# Editing a nanobody against a Flavonifractor plautii protein

The target, a transposon-transfer assisting family protein or one domain of it: MFTVEEQTIINLYRQASSSMTRSELLAELTGALSVIDDLQLRGAVHHIITKLQAMDDQSFFSLRLEDALAPGLEA

The starting binder, a nanobody: QVQLQESGGGLVQPGGSLTLSCAASGYTSSIVYMGWFRQAPGKENEGVAAIKVGSGATTYADSVKGRFTISRDNAKDTVYLRMNSLKPEDTAIYYCASVVYKERVRLYSMYWGQGTQVTVSS

Co-folded model of the target and the binder:
């Protein structure tokens, strides 16, 4: 299960790209992981990647992130 | 690095009001959102309210809509949570959080305060 922090991060990516798929999010995070030097941040990103890899696309599509903060909706 | 300092928690009676404050310092120019989460005894951490830096767009958890108001001081990196009509179920540790976007690596990350206790009891 995603923590509330992880849910918030996923929501922010989804809002930045209106139809981001699981594969697209994995590509974004994998790209970030390859250039991050901070060990704590790399560990956090790797943890999200691991959880995304363990789920299928249908589960990701159906994922509800209602406990996360995700402001930035257009008026 | 972003540092967050909460204040304003305390004990109030049902129907009372409190205002929480959160001051951000450090690399604050990269903050894109600030907000509040809470964790009640025996419950999961949950989002309460958030505000987007710049536009001022806000969002609220359904359980607090109409009772809580988040605002940001444009001159300072400080957000406030005005809580009215408080109920016993609002009792929780309230955490300030900020979201930073690291453009070079296209990564969102979060920074957390240490929390402030709000207790609503007769």
């Amino acid at each position: 299960m995603f923590t509330v922090e992880e849910q918030t991060i996923i929501n922010l990516y989804r809002q930045a790209s209106s139809s981001m798929t699981r594969s697209e999010l994995l590509a974004e995070l994998t790209g970030a992981l390859s250039v991050i030097d901070d060990l704590q941040l790399r560990g956090a990103v790797h943890h999200i990647i691991t959880k995304l890899q363990a789920m299928d696309d249908q589960s990701f599509f159906s994922l509800r992130l209602e406990d996360a903060l995700a402001p930035g909706l257009e008026a | 690095q972003v540092q967050l300092q909460e204040s304003g928690g305390g004990l109030v009676q049902p129907g009372g009001s409190l205002t929480l404050s959160c001051a951000a310092s450090g690399y604050t120019s990269s903050i894109v959102y600030m907000g509040w989460f809470r964790q009640a005894p025996g419950k999961e951490n949950e989002g309460v309210a958030a505000i987007k830096v710049g536009s001022g767009a806000t969002t609220y958890a359904d359980s607090v809509k109409g009772r809580f108001t988040i605002s940001r001081d444009n001159a300072k990196d400080t957000v406030y949570l005005r809580m009215n009509s408080l109920k016993p179920e609002d009792t929780a540790i309230y955490y300030c959080a900020s979201v930073v976007y690291k453009e070079r690596v296209r990564l969102y990350s979060m920074y957390w305060g240490q929390g402030t206790q709000v207790t609503v009891s007769s």

The site combines a largely hydrophobic helical surface, including target Leu12, Tyr13, Ala32 and Leu41, with a loop running from target Asp67 to Ala75. The binder's CDR3 lies against the helices, and its CDR2 faces the loop. Numbering is sequential along each chain, and all edits are to the binder. Every structure and every gain, loss or tie here is computed, not measured.

## 1. Ala50→Met and Ala57→Gly

Our model estimates that these edits boost binding. Met50 touches target Leu69 and Pro71 as alanine did, but its longer nonpolar chain may fill the space better. Gly57 gives up only faint contacts with the target loop. Neither edit is isolated, and both enter the running best.

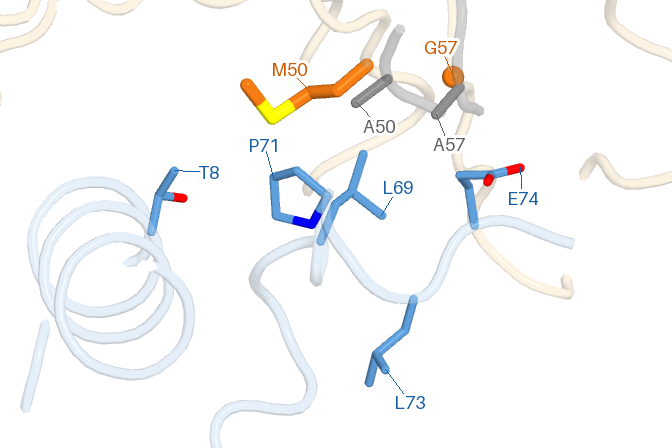
Ala50→Met and Ala57→Gly near target Leu69, Pro71 and Leu73, with old side chains gray, new ones orange and target residues blue. The close-ups each come from a single predicted structure, whose polar contacts are dashed; the text counts only contacts that most of the models share.

## 2. Gly57→Arg and Leu107→Tyr

This pair seems to hurt predicted binding badly. The variant has no reliable pose. Binder Leu107 normally nestles among target Ala32, Ile36, Leu41 and Val45, where tyrosine may be too bulky and polar, though Arg57 could also be responsible.

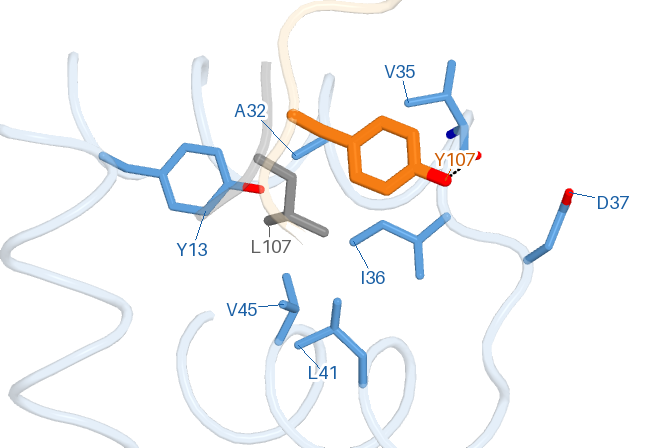
Leu107→Tyr among target Ala32, Ile36, Leu41 and Val45.

## 3. Arg106→Ile and Leu107→Val

The short version: much worse predicted binding. Binder Arg106 makes a salt bridge with target Glu28 and a backbone hydrogen bond to target Tyr13, and isoleucine keeps neither. Val107 retains only target Leu41 from leucine's hydrophobic cluster.

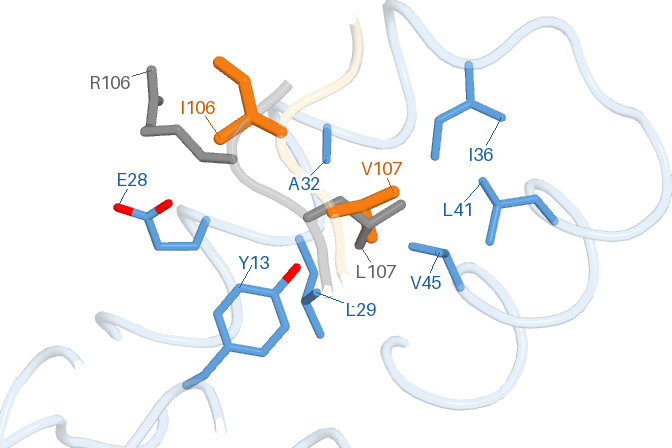
Arg106→Ile and Leu107→Val near target Tyr13, Glu28 and Leu41.

## 4. Leu107→Val

Let's talk about Leu107→Val alone. It is predicted to leave binding about the same. Valine holds target Leu41 and Val45, while binder Val105 picks up target Ile36, perhaps compensating for the shorter chain. The previous loss therefore probably stems from Ile106, alone or in combination. The running best keeps leucine.

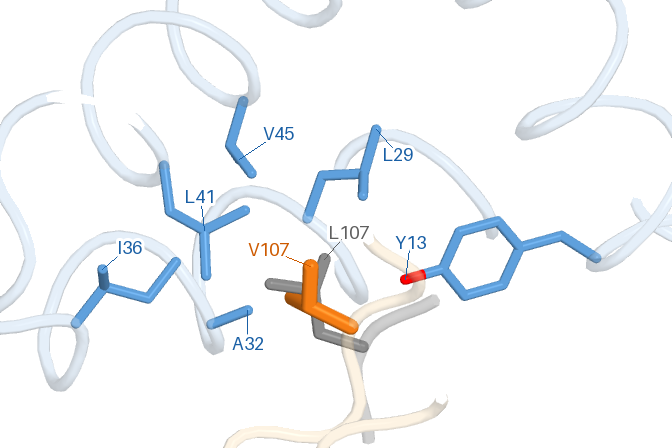
Leu107→Val beside target Ile36, Leu41 and Val45.

## 5. Thr59→Ile and Lys102→Ser

Under these edits, the modelled interface becomes stronger. Thr59 rested on target Leu69 and Ala70; Ile59 reaches Leu69, Pro71 and Glu74, plausibly offering the loop more nonpolar surface. In CDR3, Ser102 drops lysine's light touch on target Leu41. Both edits carry forward, with the credit undivided.

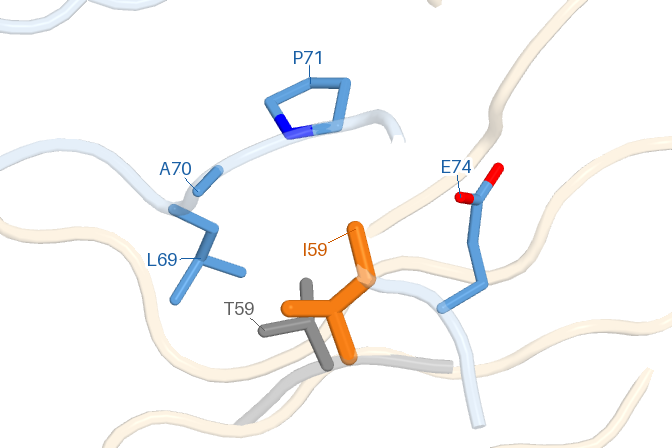
Thr59→Ile beside target Leu69, Ala70, Pro71 and Glu74.

## 6. Arg106→Ser

Against the target, this variant is predicted to perform worse than the running best. Serine keeps the backbone hydrogen bond to target Tyr13 but loses the salt bridge to target Glu28, suggesting that the charge pair matters in its own right.

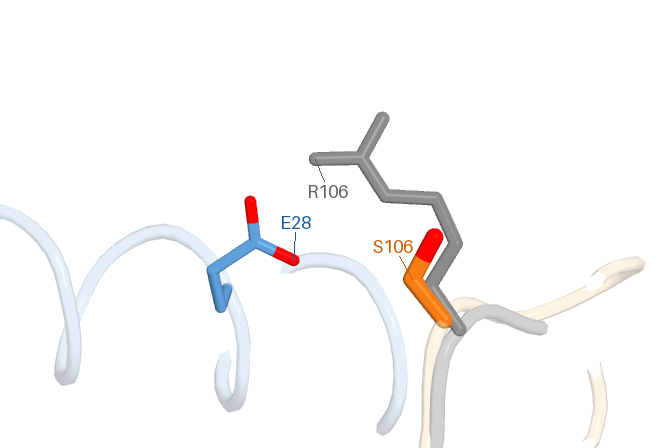
Arg106→Ser opposite target Glu28.

## 7. Tyr33→Phe and Gly57→Lys

Our model estimates that this pair diminishes binding. In CDR1, Tyr33 lies against target Leu12, Pro71 and Glu74 and hydrogen-bonds to Gln15 and Glu74. Phenylalanine, lacking the hydroxyl, keeps only Leu12, while Lys57 merely grazes the loop. The lost bonds are a plausible cause, though unisolated.

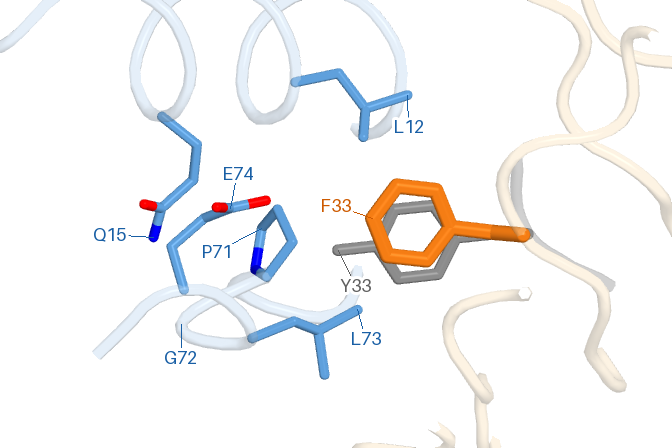
Tyr33→Phe near target Leu12, Gln15, Pro71 and Glu74.

## 8. Val105→Phe and Met110→Arg

These changes seem to hurt severely in the prediction. No dependable pose emerges. Binder Val105 had covered target Val35, and binder Met110 had lain against target Glu5 and Thr8. Either larger side chain might crowd the helices, even with Glu5 nearby to attract arginine.

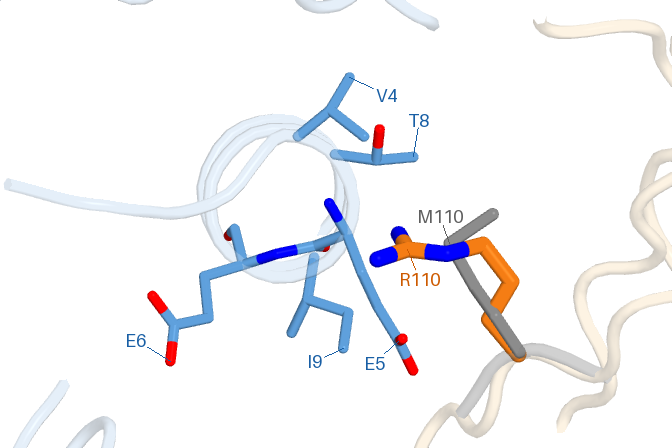
Met110→Arg near target Glu5 and Thr8, with the variant laid onto the earlier design's pose.

## 9. Met50→Ala and Ile59→Thr

The short version for this double reversion: binding is expected to be worse. Ala50 still touches target Leu69, but Thr59 trades Leu69, Pro71 and Glu74 for target Gly72 and Leu73. At least one of the larger hydrophobic residues apparently contributes.

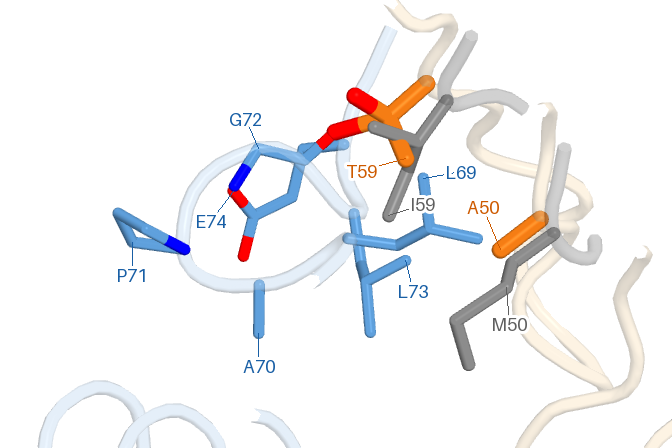
Met50→Ala and Ile59→Thr along the target loop from Leu69 to Glu74.

## 10. Arg106→Lys and Tyr108→Met

Let's talk about this CDR3 pair. It is predicted to hurt binding greatly. Lysine keeps the charge, yet only brushes target Tyr13 and Glu28, losing both of arginine's bonds. Met108 preserves tyrosine's contacts with target Leu12 and Tyr13. Arginine's reach and shape may matter, but so may the missing ring.

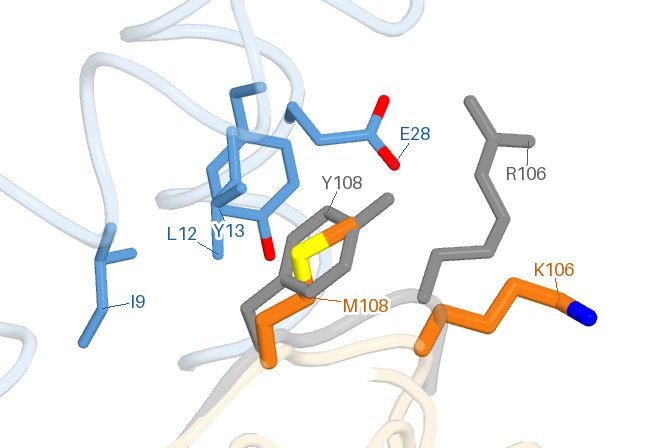
Arg106→Lys and Tyr108→Met near target Leu12, Tyr13 and Glu28.

## 11. Val32→Ile

Under Val32→Ile, the interface is expected to become stronger. This CDR1 valine had no steady target contact, and isoleucine just reaches target Leu12. So light a touch hardly explains the gain, but the edit stands alone and joins the running best.

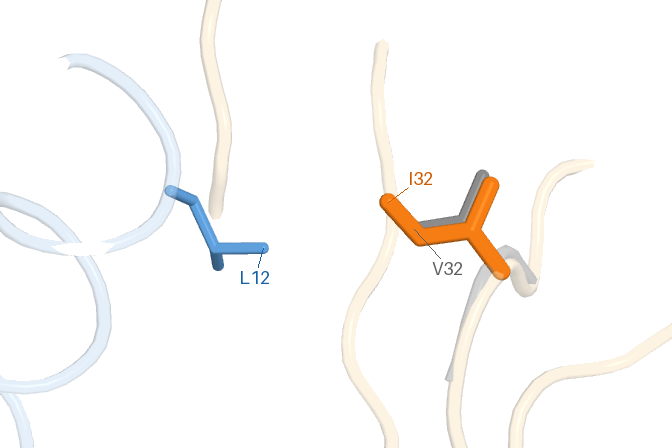
Val32→Ile beside target Leu12.

## 12. Ile59→Met and Ser109→Asp

In the model, this variant performs far worse than the running best. Its pose is uncertain. Ile59 had rested on target Leu69 and Glu74, while Ser109 skimmed target Ile9 and Leu41. A charge beside those hydrophobic residues could be costly, though flexible Met59 may share the blame.

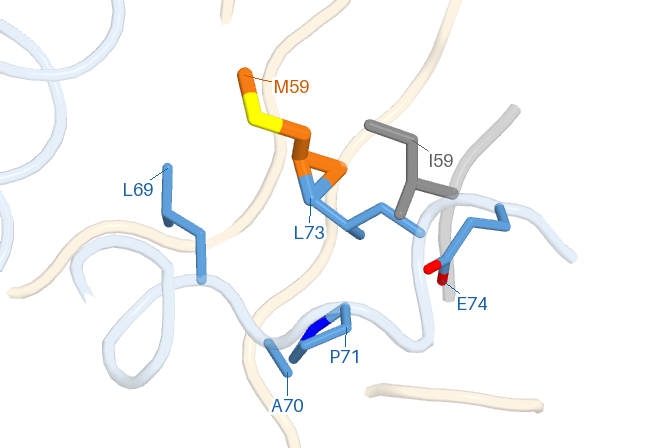
Ile59→Met near target Leu69, Pro71 and Glu74.

## 13. Tyr33→Phe and Tyr108→Gln

Our model estimates that these edits sharply diminish binding. It cannot place the binder with confidence. Phe33 again lacks the hydroxyl that bonds to target Glu74, and polar Gln108 replaces a ring lying on target Leu12 and Tyr13. The milder loss with Phe33 in variant 7 points toward glutamine adding harm.

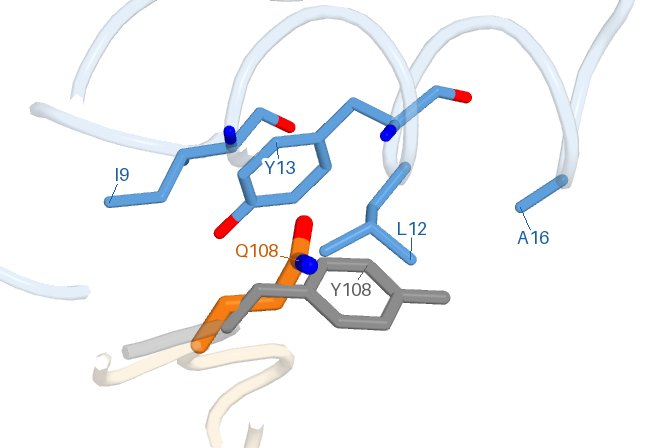
Tyr108→Gln near target Leu12 and Tyr13, with the variant laid onto the earlier design's pose.

## 14. Leu107→Glu

The Leu107→Glu change seems to hurt predicted binding a great deal. No convincing pose remains. Glutamate would bury a charge among target Ala32, Ile36, Leu41 and Val45. Since valine is tolerated here, nonpolar character probably matters more than leucine's exact length.

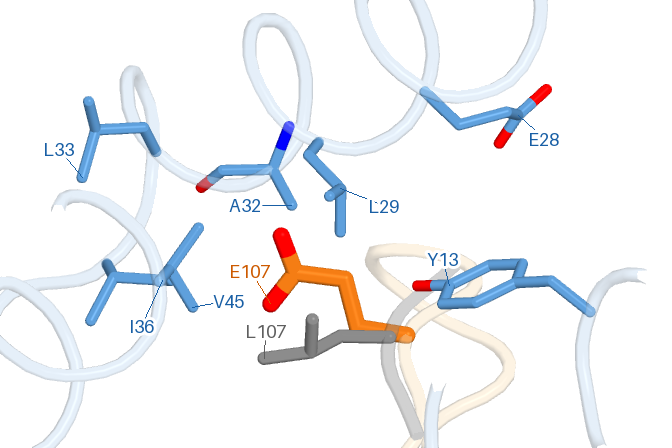
Leu107→Glu near target Ala32, Ile36 and Val45, with the variant laid onto the earlier design's pose.

## 15. Ile59→Val and Val105→Ile

The short version: binding is predicted to be weaker. Val59 keeps target Leu69 but loses Glu74, and Ile105 keeps target Val35 but loses Ala32. Binder Thr58 also loses its backbone hydrogen bond with target Ala75, hinting that even conservative edits can unsettle the loop.

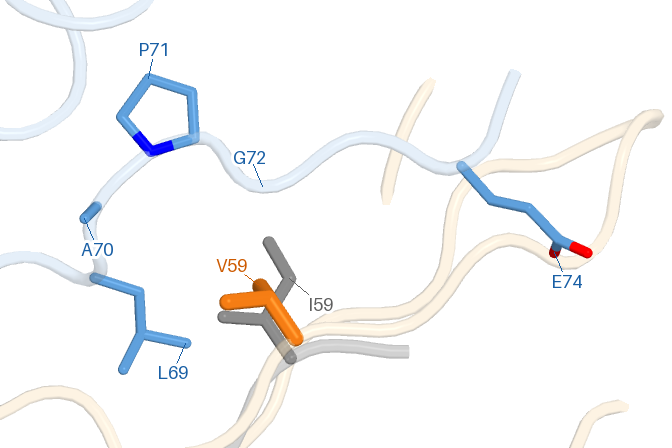
Ile59→Val near target Leu69 and Glu74.

## 16. Lys52→Asn and Ile59→Thr

Let's talk about this CDR2 pair. It is predicted to hurt binding. Both original residues lean on target Glu74; Asn52 has no steady contact, and Thr59 holds only target Leu69. The hydrogen bonds from binder Tyr33 and Thr58 to the loop vanish too, suggesting that these contacts support one another.

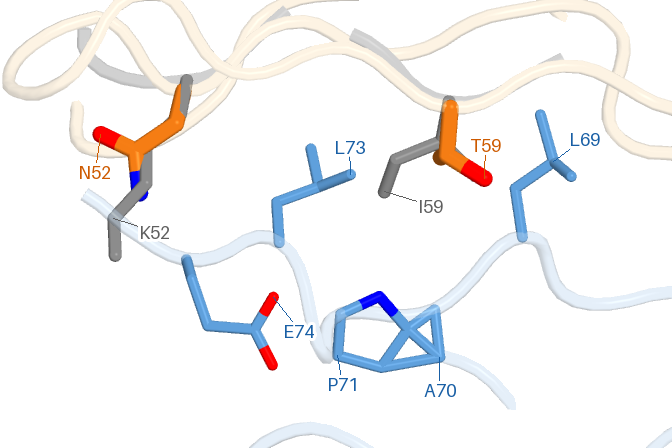
Lys52→Asn and Ile59→Thr near target Leu69 and Glu74.

## 17. Tyr33→Leu and Thr58→Ile

Under these edits, the computed interface becomes weaker. Leu33 keeps target Leu12 but loses Pro71 and the hydrogen bond to Glu74. Ile58 only grazes target Leu73, and the backbone bond with Ala75 is gone. Nonpolar contact seems a poor substitute for these bonds.

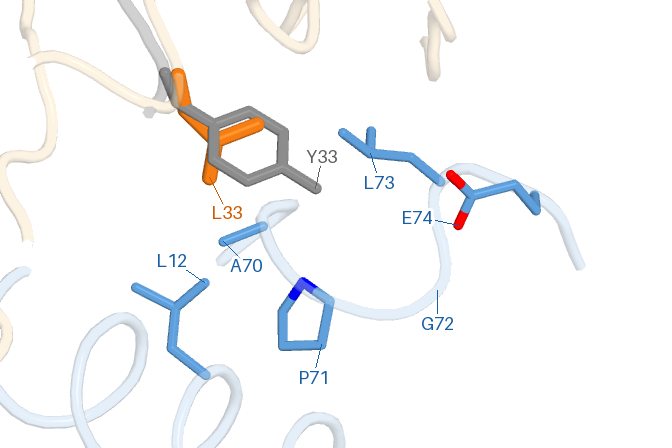
Tyr33→Leu near target Leu12, Pro71 and Glu74.

## What this target wants

The best design overall is variant 11: QVQLQESGGGLVQPGGSLTLSCAASGYTSSIIYMGWFRQAPGKENEGVAMIKVGSGGTIYADSVKGRFTISRDNAKDTVYLRMNSLKPEDTAIYYCASVVYSERVRLYSMYWGQGTQVTVSS

It carries Val32→Ile, Ala50→Met, Ala57→Gly, Thr59→Ile and Lys102→Ser. It is predicted to bind far better than the start, with a confidently modelled interface.

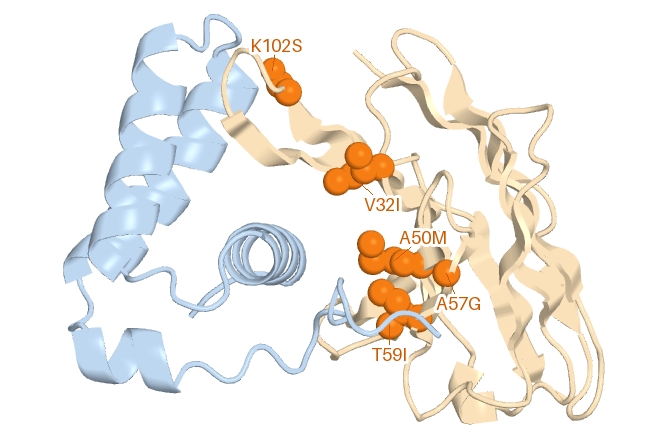
The final complex, with the target pale blue, the binder pale orange and side chains that differ from the start as orange spheres.

On the helices, the predictions favor leucine or valine at binder position 107 in the hydrophobic cluster, Arg106 paired with target Glu28, and Ile32 near target Leu12. They also support keeping binder Val105, Tyr108 and Met110, although these were only edited in pairs.

Along the target loop, they favor binder Met50 and Ile59 against Leu69, with binder Tyr33, Lys52 and Ile59 gathered around Glu74 and binder Thr58 bonded to Ala75. This evidence also comes from paired edits.

The predictions argue against a negative charge at binder position 107 and against giving up Arg106's salt bridge. More tentatively, they discourage removing Tyr33's hydroxyl, shrinking Ile59, or pressing bulkier or charged side chains against the hydrophobic face of the helices.